Scientist: The target is a dinitrogenase iron-molybdenum cofactor biosynthesis domain-containing protein from Thermoproteota, possibly just one domain of it, and the binder is a nanobody.

Target: MSSGGGPPPWSGGRGGGRGRGAGGGWGRGRGWGGWGPPPPPPQLPQVPPPAPGVVRVAVATVDPSGLSSMVSPRFARAPYITLVDVANGSVIWLYPVKNPFETFPRGAGVSLAQWLIQVGCRVAVGTRFGPNIAAVLSQAGVEMRVVPPGTRVVDALRLLGLVR

Starting design: QVQLQESGGGLVQAGGSLRLSCAASGNHGNLANYGWYRQAPGKEREFVAGIVEGRTVYADSVKGRFTISRDNAKNTVYLQMNSLKPEDTAVYYCAAYDLSYERPYWGQGTQVTVSS

Residues are numbered sequentially along each chain, without an antibody numbering scheme. How does the design sit?

Colleague: All the structures and outcomes here are computed, and no experiment backs them. The nanobody lies against a strand of the target, with N33, F47, V52, V57, A95 and Y97 covering the target's V91 to Y95. Binder residues N33, E53, Y97 and E102 hydrogen-bond to the target backbone at L94, L67, P96 and K98, respectively. In CDR3, P104 rests against the target's P48, while framework residues meet its P8, P9, W10 and P52.

Scientist: Taking that design as the reference, what does the CDR3 mutation Y105→L do?

Colleague: The variant is much less likely to bind, by the model. The binder's Y105 has no lasting contact with the target, yet with leucine there the nanobody cannot be placed reliably. The contacts don't explain this, though the ring may help support the loop.

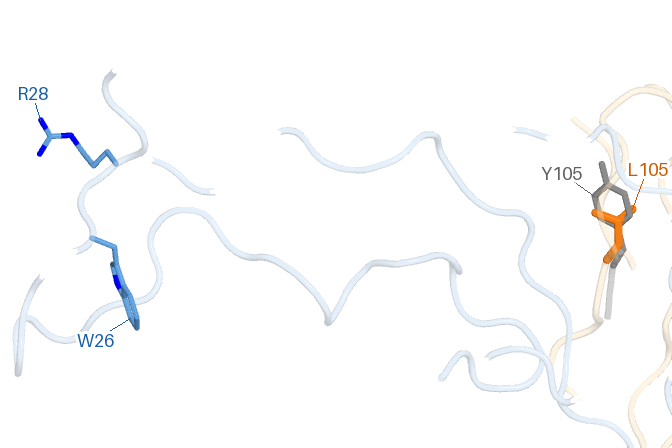
Y105→L near the target's W26 and R28, with the old side chain gray, the new one orange and target residues blue. Dashes in these pictures mark polar contacts in a single prediction; the text goes by what most predictions agree on, which may be fewer bonds.

Scientist: What about R103→Y, in the same loop?

Colleague: Predicted binding becomes far less likely. The binder's R103 also lacks a steady partner on the target, and the tyrosine variant has no dependable pose. A flexible, charged side chain gives way to a stiff ring, but no lost contact accounts for the result.

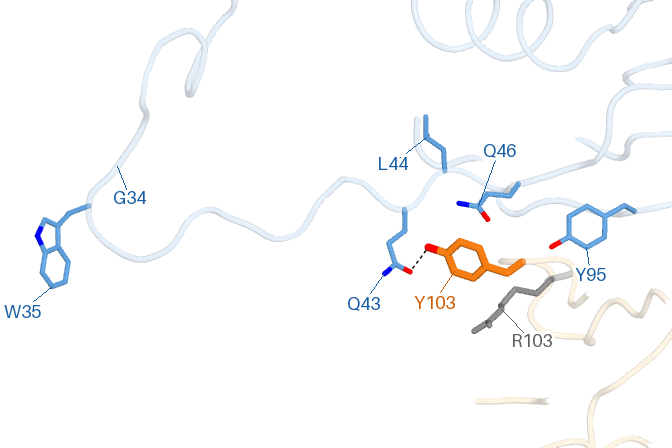
R103→Y with the target's G34, W35, Q43, L44, Q46 and Y95.

Scientist: And Y105→R?

Colleague: The model makes it much less likely to bind. The tyrosine has no regular contact to lose, and the arginine variant's position is uncertain. A long, charged side chain does no better than a greasy one in replacing the ring.

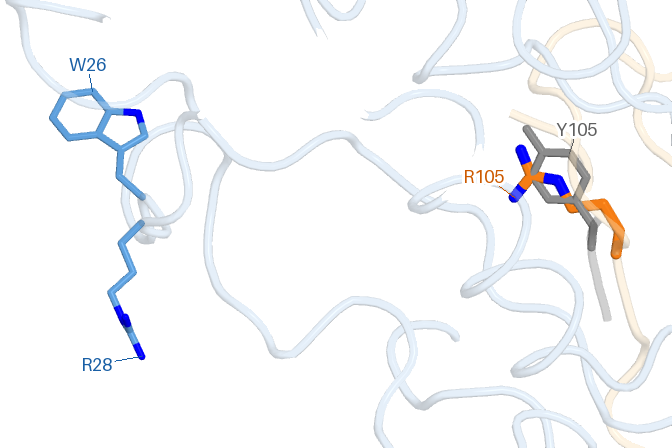
Y105→R beside the target's W26 and R28.

Scientist: How does R103→S fare?

Colleague: Its predicted chance of binding drops sharply. Again a residue without a stable contact is replaced and the pose becomes unreliable. Serine is small, so the bulk of tyrosine is probably not the whole problem at this position.

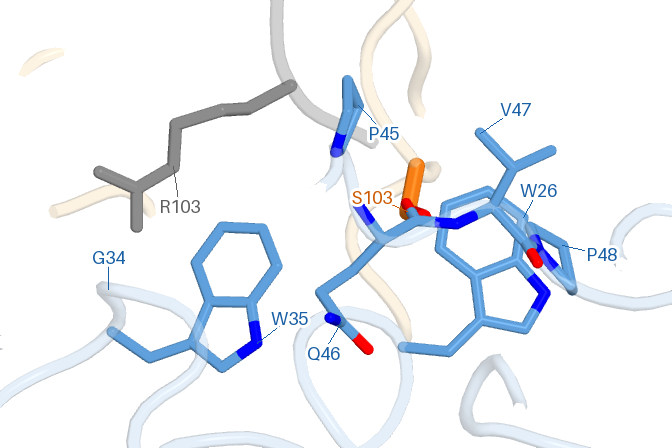
R103→S, overlaid on the earlier pose, with the target's W26, G34, W35 and P45 to P48.

Scientist: What happens with Y105→H?

Colleague: It is less likely to bind than the reference, by the model. There is no trustworthy pose to show new contacts, but the loss is milder than with leucine or arginine. Histidine's aromatic ring may preserve part of what tyrosine does.

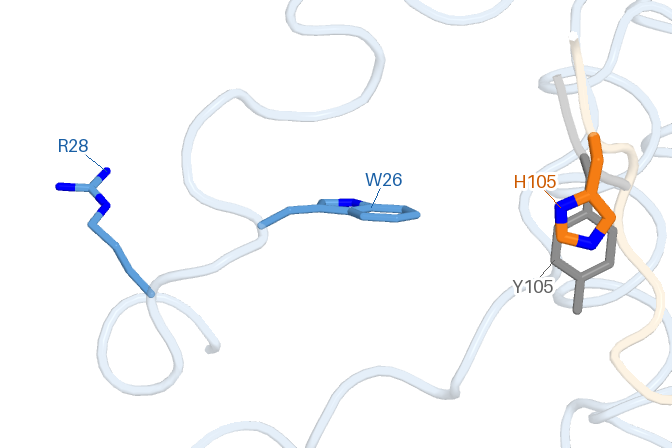
Y105→H near the target's W26 and R28.

Scientist: And R103→K?

Colleague: Binding is predicted to be less likely. The placement is uncertain here too, although lysine costs less than tyrosine or serine. That suggests a long, positive side chain helps, even without a fixed partner, and that lysine only partly stands in for arginine.

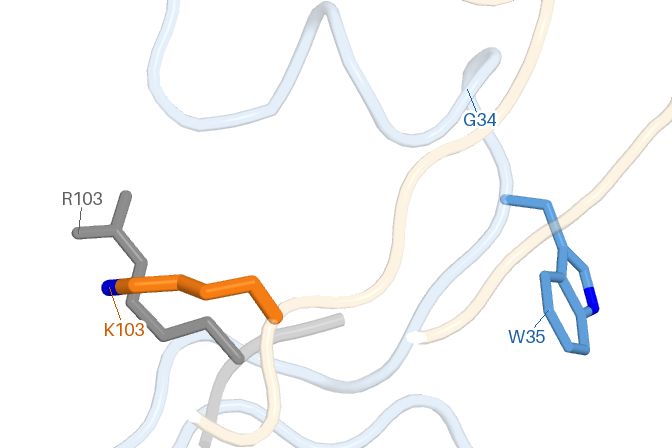
R103→K with the target's G34 and W35.

Scientist: What does E102→V do next door?

Colleague: The model rates that variant far less likely to bind. The binder's E102 hydrogen-bonds to the backbone of the target's K98, and with valine no reliable pose emerges. Valine's side chain cannot hydrogen-bond, and its branching restricts the loop, so either could be responsible.

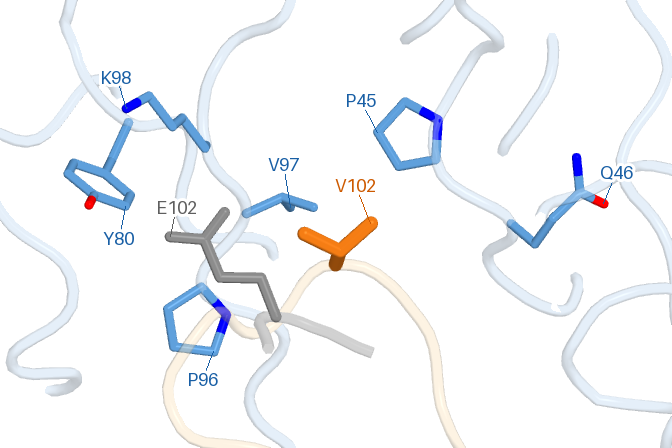
E102→V, overlaid on the earlier pose, with the target's P45, Q46, Y80, P96, V97 and K98.

Scientist: Over in CDR2, how about V52→I?

Colleague: That is much less likely to bind, by the model. The binder's V52 nestles against the target's V91, I92 and L94, a hydrophobic patch that suits valine. Isoleucine adds just one carbon, yet the pose is no longer credible, so I infer a tight fit.

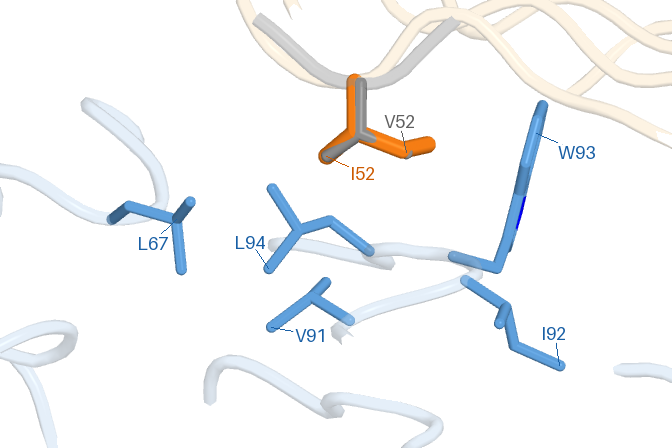
V52→I with the target's L67 and V91 to L94.

Scientist: What comes of L99→F in CDR3?

Colleague: The predicted likelihood of binding falls. The binder's L99 leans on the target's P96, and the phenylalanine variant can't be positioned with confidence. Aromatic rings often pair well with proline, but leucine's smaller, branched shape may fit this spot better.

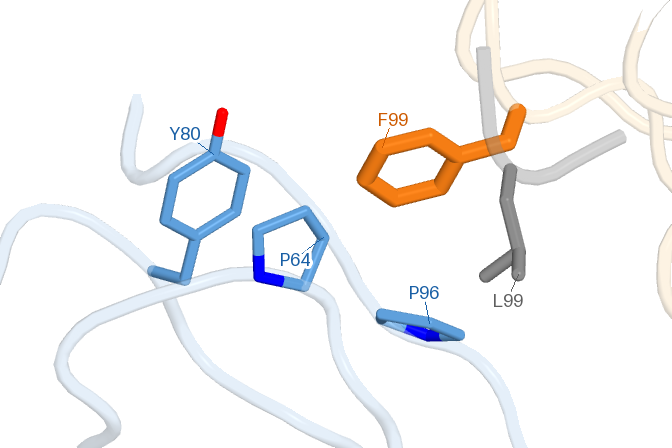
L99→F with the target's P64, Y80 and P96.

Scientist: And V52→Y?

Colleague: By the model, binding is far less likely. Valine's fit against the target's V91, I92 and L94 gives way to an unresolved arrangement. Tyrosine is bigger than isoleucine, so both results are consistent with limited room against the strand.

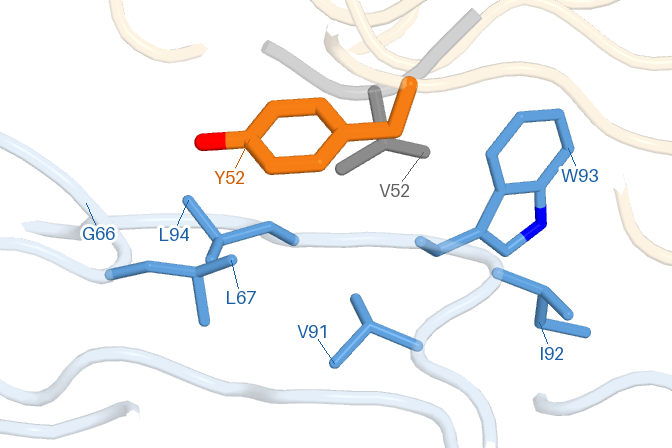
V52→Y with the target's G66, L67 and V91 to L94.

Scientist: What is the effect of Y97→F?

Colleague: It leaves the design much less likely to bind in the prediction. The binder's Y97, in CDR3, lies against the target's W93, Y95 and P96 and hydrogen-bonds to the P96 backbone. Phenylalanine keeps the ring but yields no dependable pose. Only the hydroxyl is removed, so its hydrogen bonding probably matters.

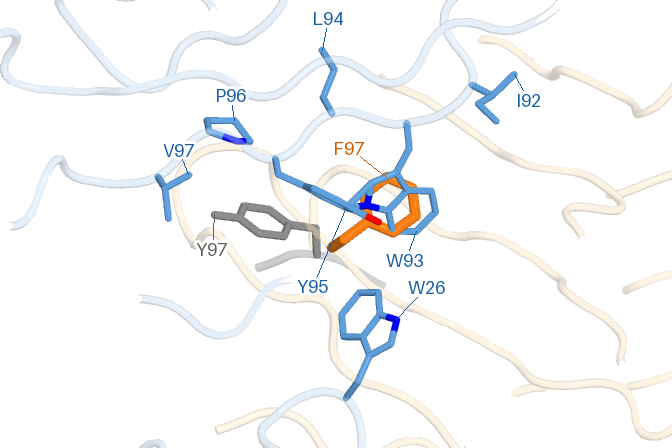
Y97→F, overlaid on the earlier pose, with the target's W26 and I92 to V97.

Scientist: In CDR1, what does Y34→E do?

Colleague: The variant is less likely to bind, by the model. The binder's Y34 only grazes the target's W93, and with glutamate the placement is doubtful. So faint a contact explains little, and swapping a ring for a charge might instead affect the nanobody's own packing.

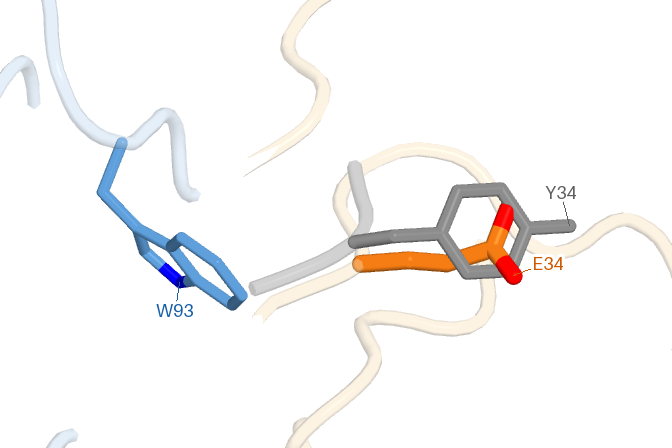
Y34→E near the target's W93.

Scientist: How about L99→P?

Colleague: The model sees a much lower chance of binding. Leucine's contact with the target's P96 is replaced by no clear pose at all. Proline has less reach and constrains the backbone, which could be why it costs more than phenylalanine.

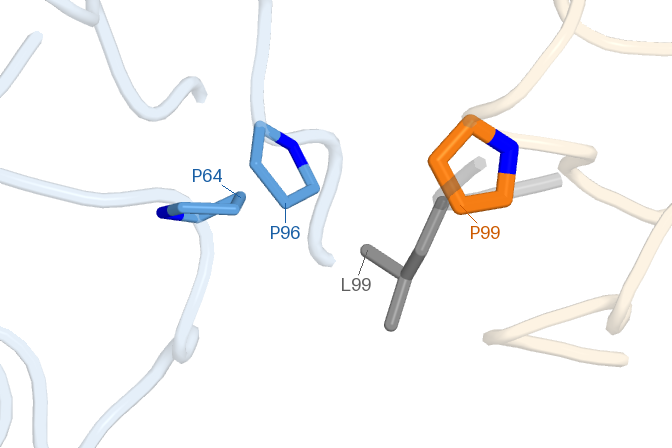
L99→P with the target's P64 and P96.

Scientist: What happens with N33→V in CDR1?

Colleague: Binding comes out far less likely in the model. The binder's N33 sits against the target's W93 and L94 and hydrogen-bonds to the L94 backbone, whereas the valine variant has no convincing pose. The neighbors are hydrophobic, but a strand also presents polar backbone groups, which asparagine is probably better able to satisfy.

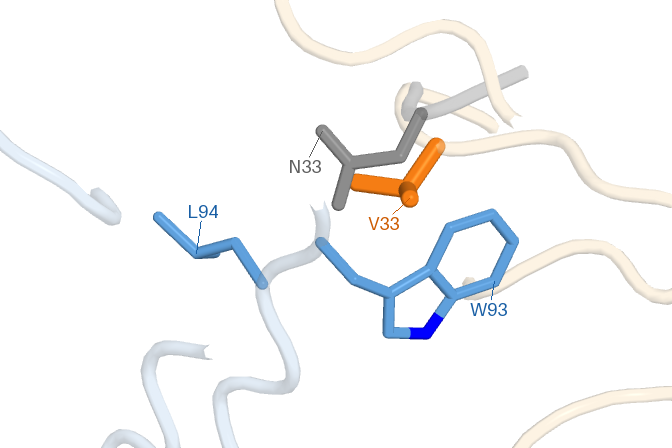
N33→V with the target's W93 and L94.

Scientist: And Y105→N?

Colleague: Much less likely to bind, the model says. As with the other replacements here, no steady contact is at stake and the pose is still undermined. Asparagine is polar like histidine but does worse, which supports the idea that the ring is what helps.

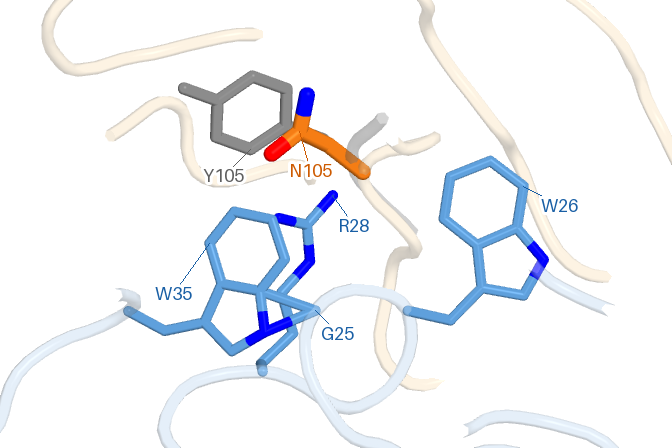
Y105→N, overlaid on the earlier pose, with the target's G25, W26, R28 and W35.

Scientist: What does A96→P do at the start of CDR3?

Colleague: It is about as likely to bind as the reference, by the model. The binder's A96 just brushes the target's W93, and the proline makes no consistent contact. The nanobody adopts a different pose without any predicted advantage, so the starting design remains the reference.

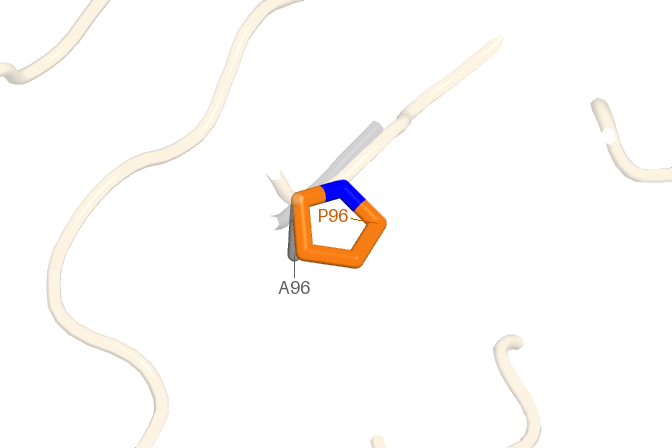
A96→P, with the old binder overlaid on the new pose and no target residue near enough to draw.

Scientist: What about P104→Q?

Colleague: That variant is much more likely to bind, by the model, and becomes the reference. The binder's P104 touches only the target's P48. Glutamine keeps that contact, reaches the target's W93 and Y95, and hydrogen-bonds to W93. Elsewhere, the binder's Y37 now meets W93 and its E53 meets the target's G66.

Glutamine's length and amide seem suited to this site, since it can lie along the rings while offering a polar partner. Removing proline may also free the loop, and this mutation can't separate the two effects.

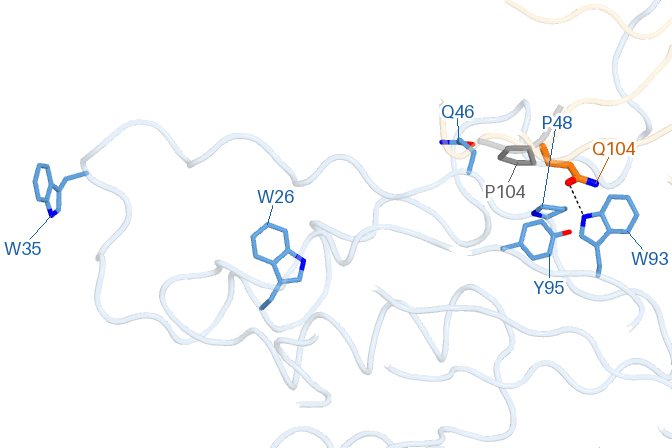
P104→Q with the target's W26, W35, Q46, P48, W93 and Y95.

Scientist: With Q104 in place, what does Y34→E do?

Colleague: The model finds it more likely to bind than the reference, so it is carried forward too. Tyrosine's faint touch on the target's W93 disappears, glutamate has no steady partner, and the pose shifts. The binder's D60 gains a salt bridge with the target's R164, Y97 gains a hydrogen bond to the Q46 backbone, and V52 picks up V91. In exchange, Y37 leaves the target's W93, and V52 and E53 leave its L94.

The benefit therefore looks indirect, perhaps from letting the nanobody settle differently. The same mutation hurts the starting design, so its value depends on having Q104.

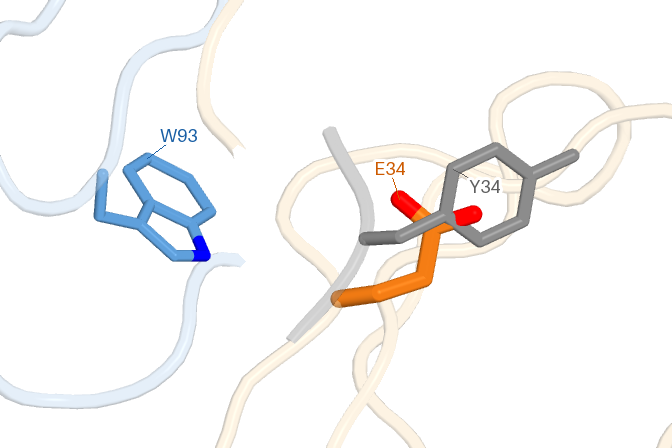
Y34→E in the Q104 design, near the target's W93.

Scientist: Which design comes out best overall?

Colleague: The one with Y34→E/P104→Q. By the model it is far more likely to bind than the starting design, and its interface is predicted with confidence.

Final design: QVQLQESGGGLVQAGGSLRLSCAASGNHGNLANEGWYRQAPGKEREFVAGIVEGRTVYADSVKGRFTISRDNAKNTVYLQMNSLKPEDTAVYYCAAYDLSYERQYWGQGTQVTVSS

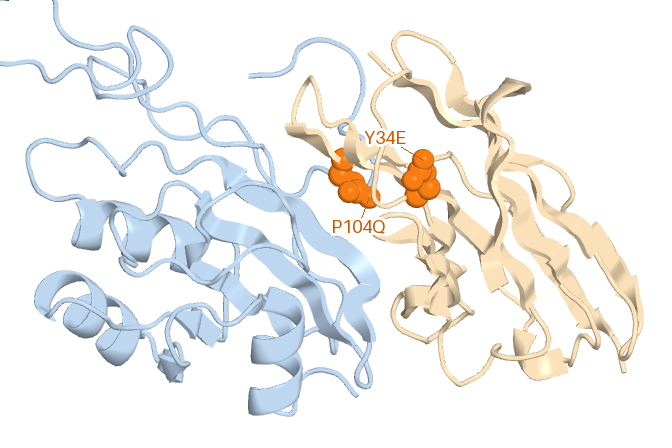
The whole final complex, with the target pale blue, the binder pale orange and the side chains that differ from the start as orange spheres.

Scientist: So what does this target want from a binder?

Colleague: The predictions favor covering its V91 to Y95 strand with a mix of hydrophobic contact and hydrogen bonds. The binder's compact V52, along with F47 and V57, covers the target's I92. Around the target's W93, they favor asparagine at binder position 33, tyrosine with its hydroxyl at 97 and glutamine at 104. Leucine at 99 and glutamate at 102 both meet the target's Y95 in the final pose, where Y97 and E102 also bond to the Q46 backbone.

At the edges, the binder's E53 bonds to the L67 backbone, W106 covers the target's P9 and W10, and D60 pairs with its R164. The binder's K63 also lies near R164, a possible repulsion. None of those four binder positions is tested by mutation.

Judging from the starting design, the predictions disfavor larger side chains at 52, valine at 33 or 102, phenylalanine at 97, and phenylalanine or proline at 99. They also favor keeping R103 and Y105, despite their initial lack of steady contacts. Glutamate at 34 is favored only alongside Q104.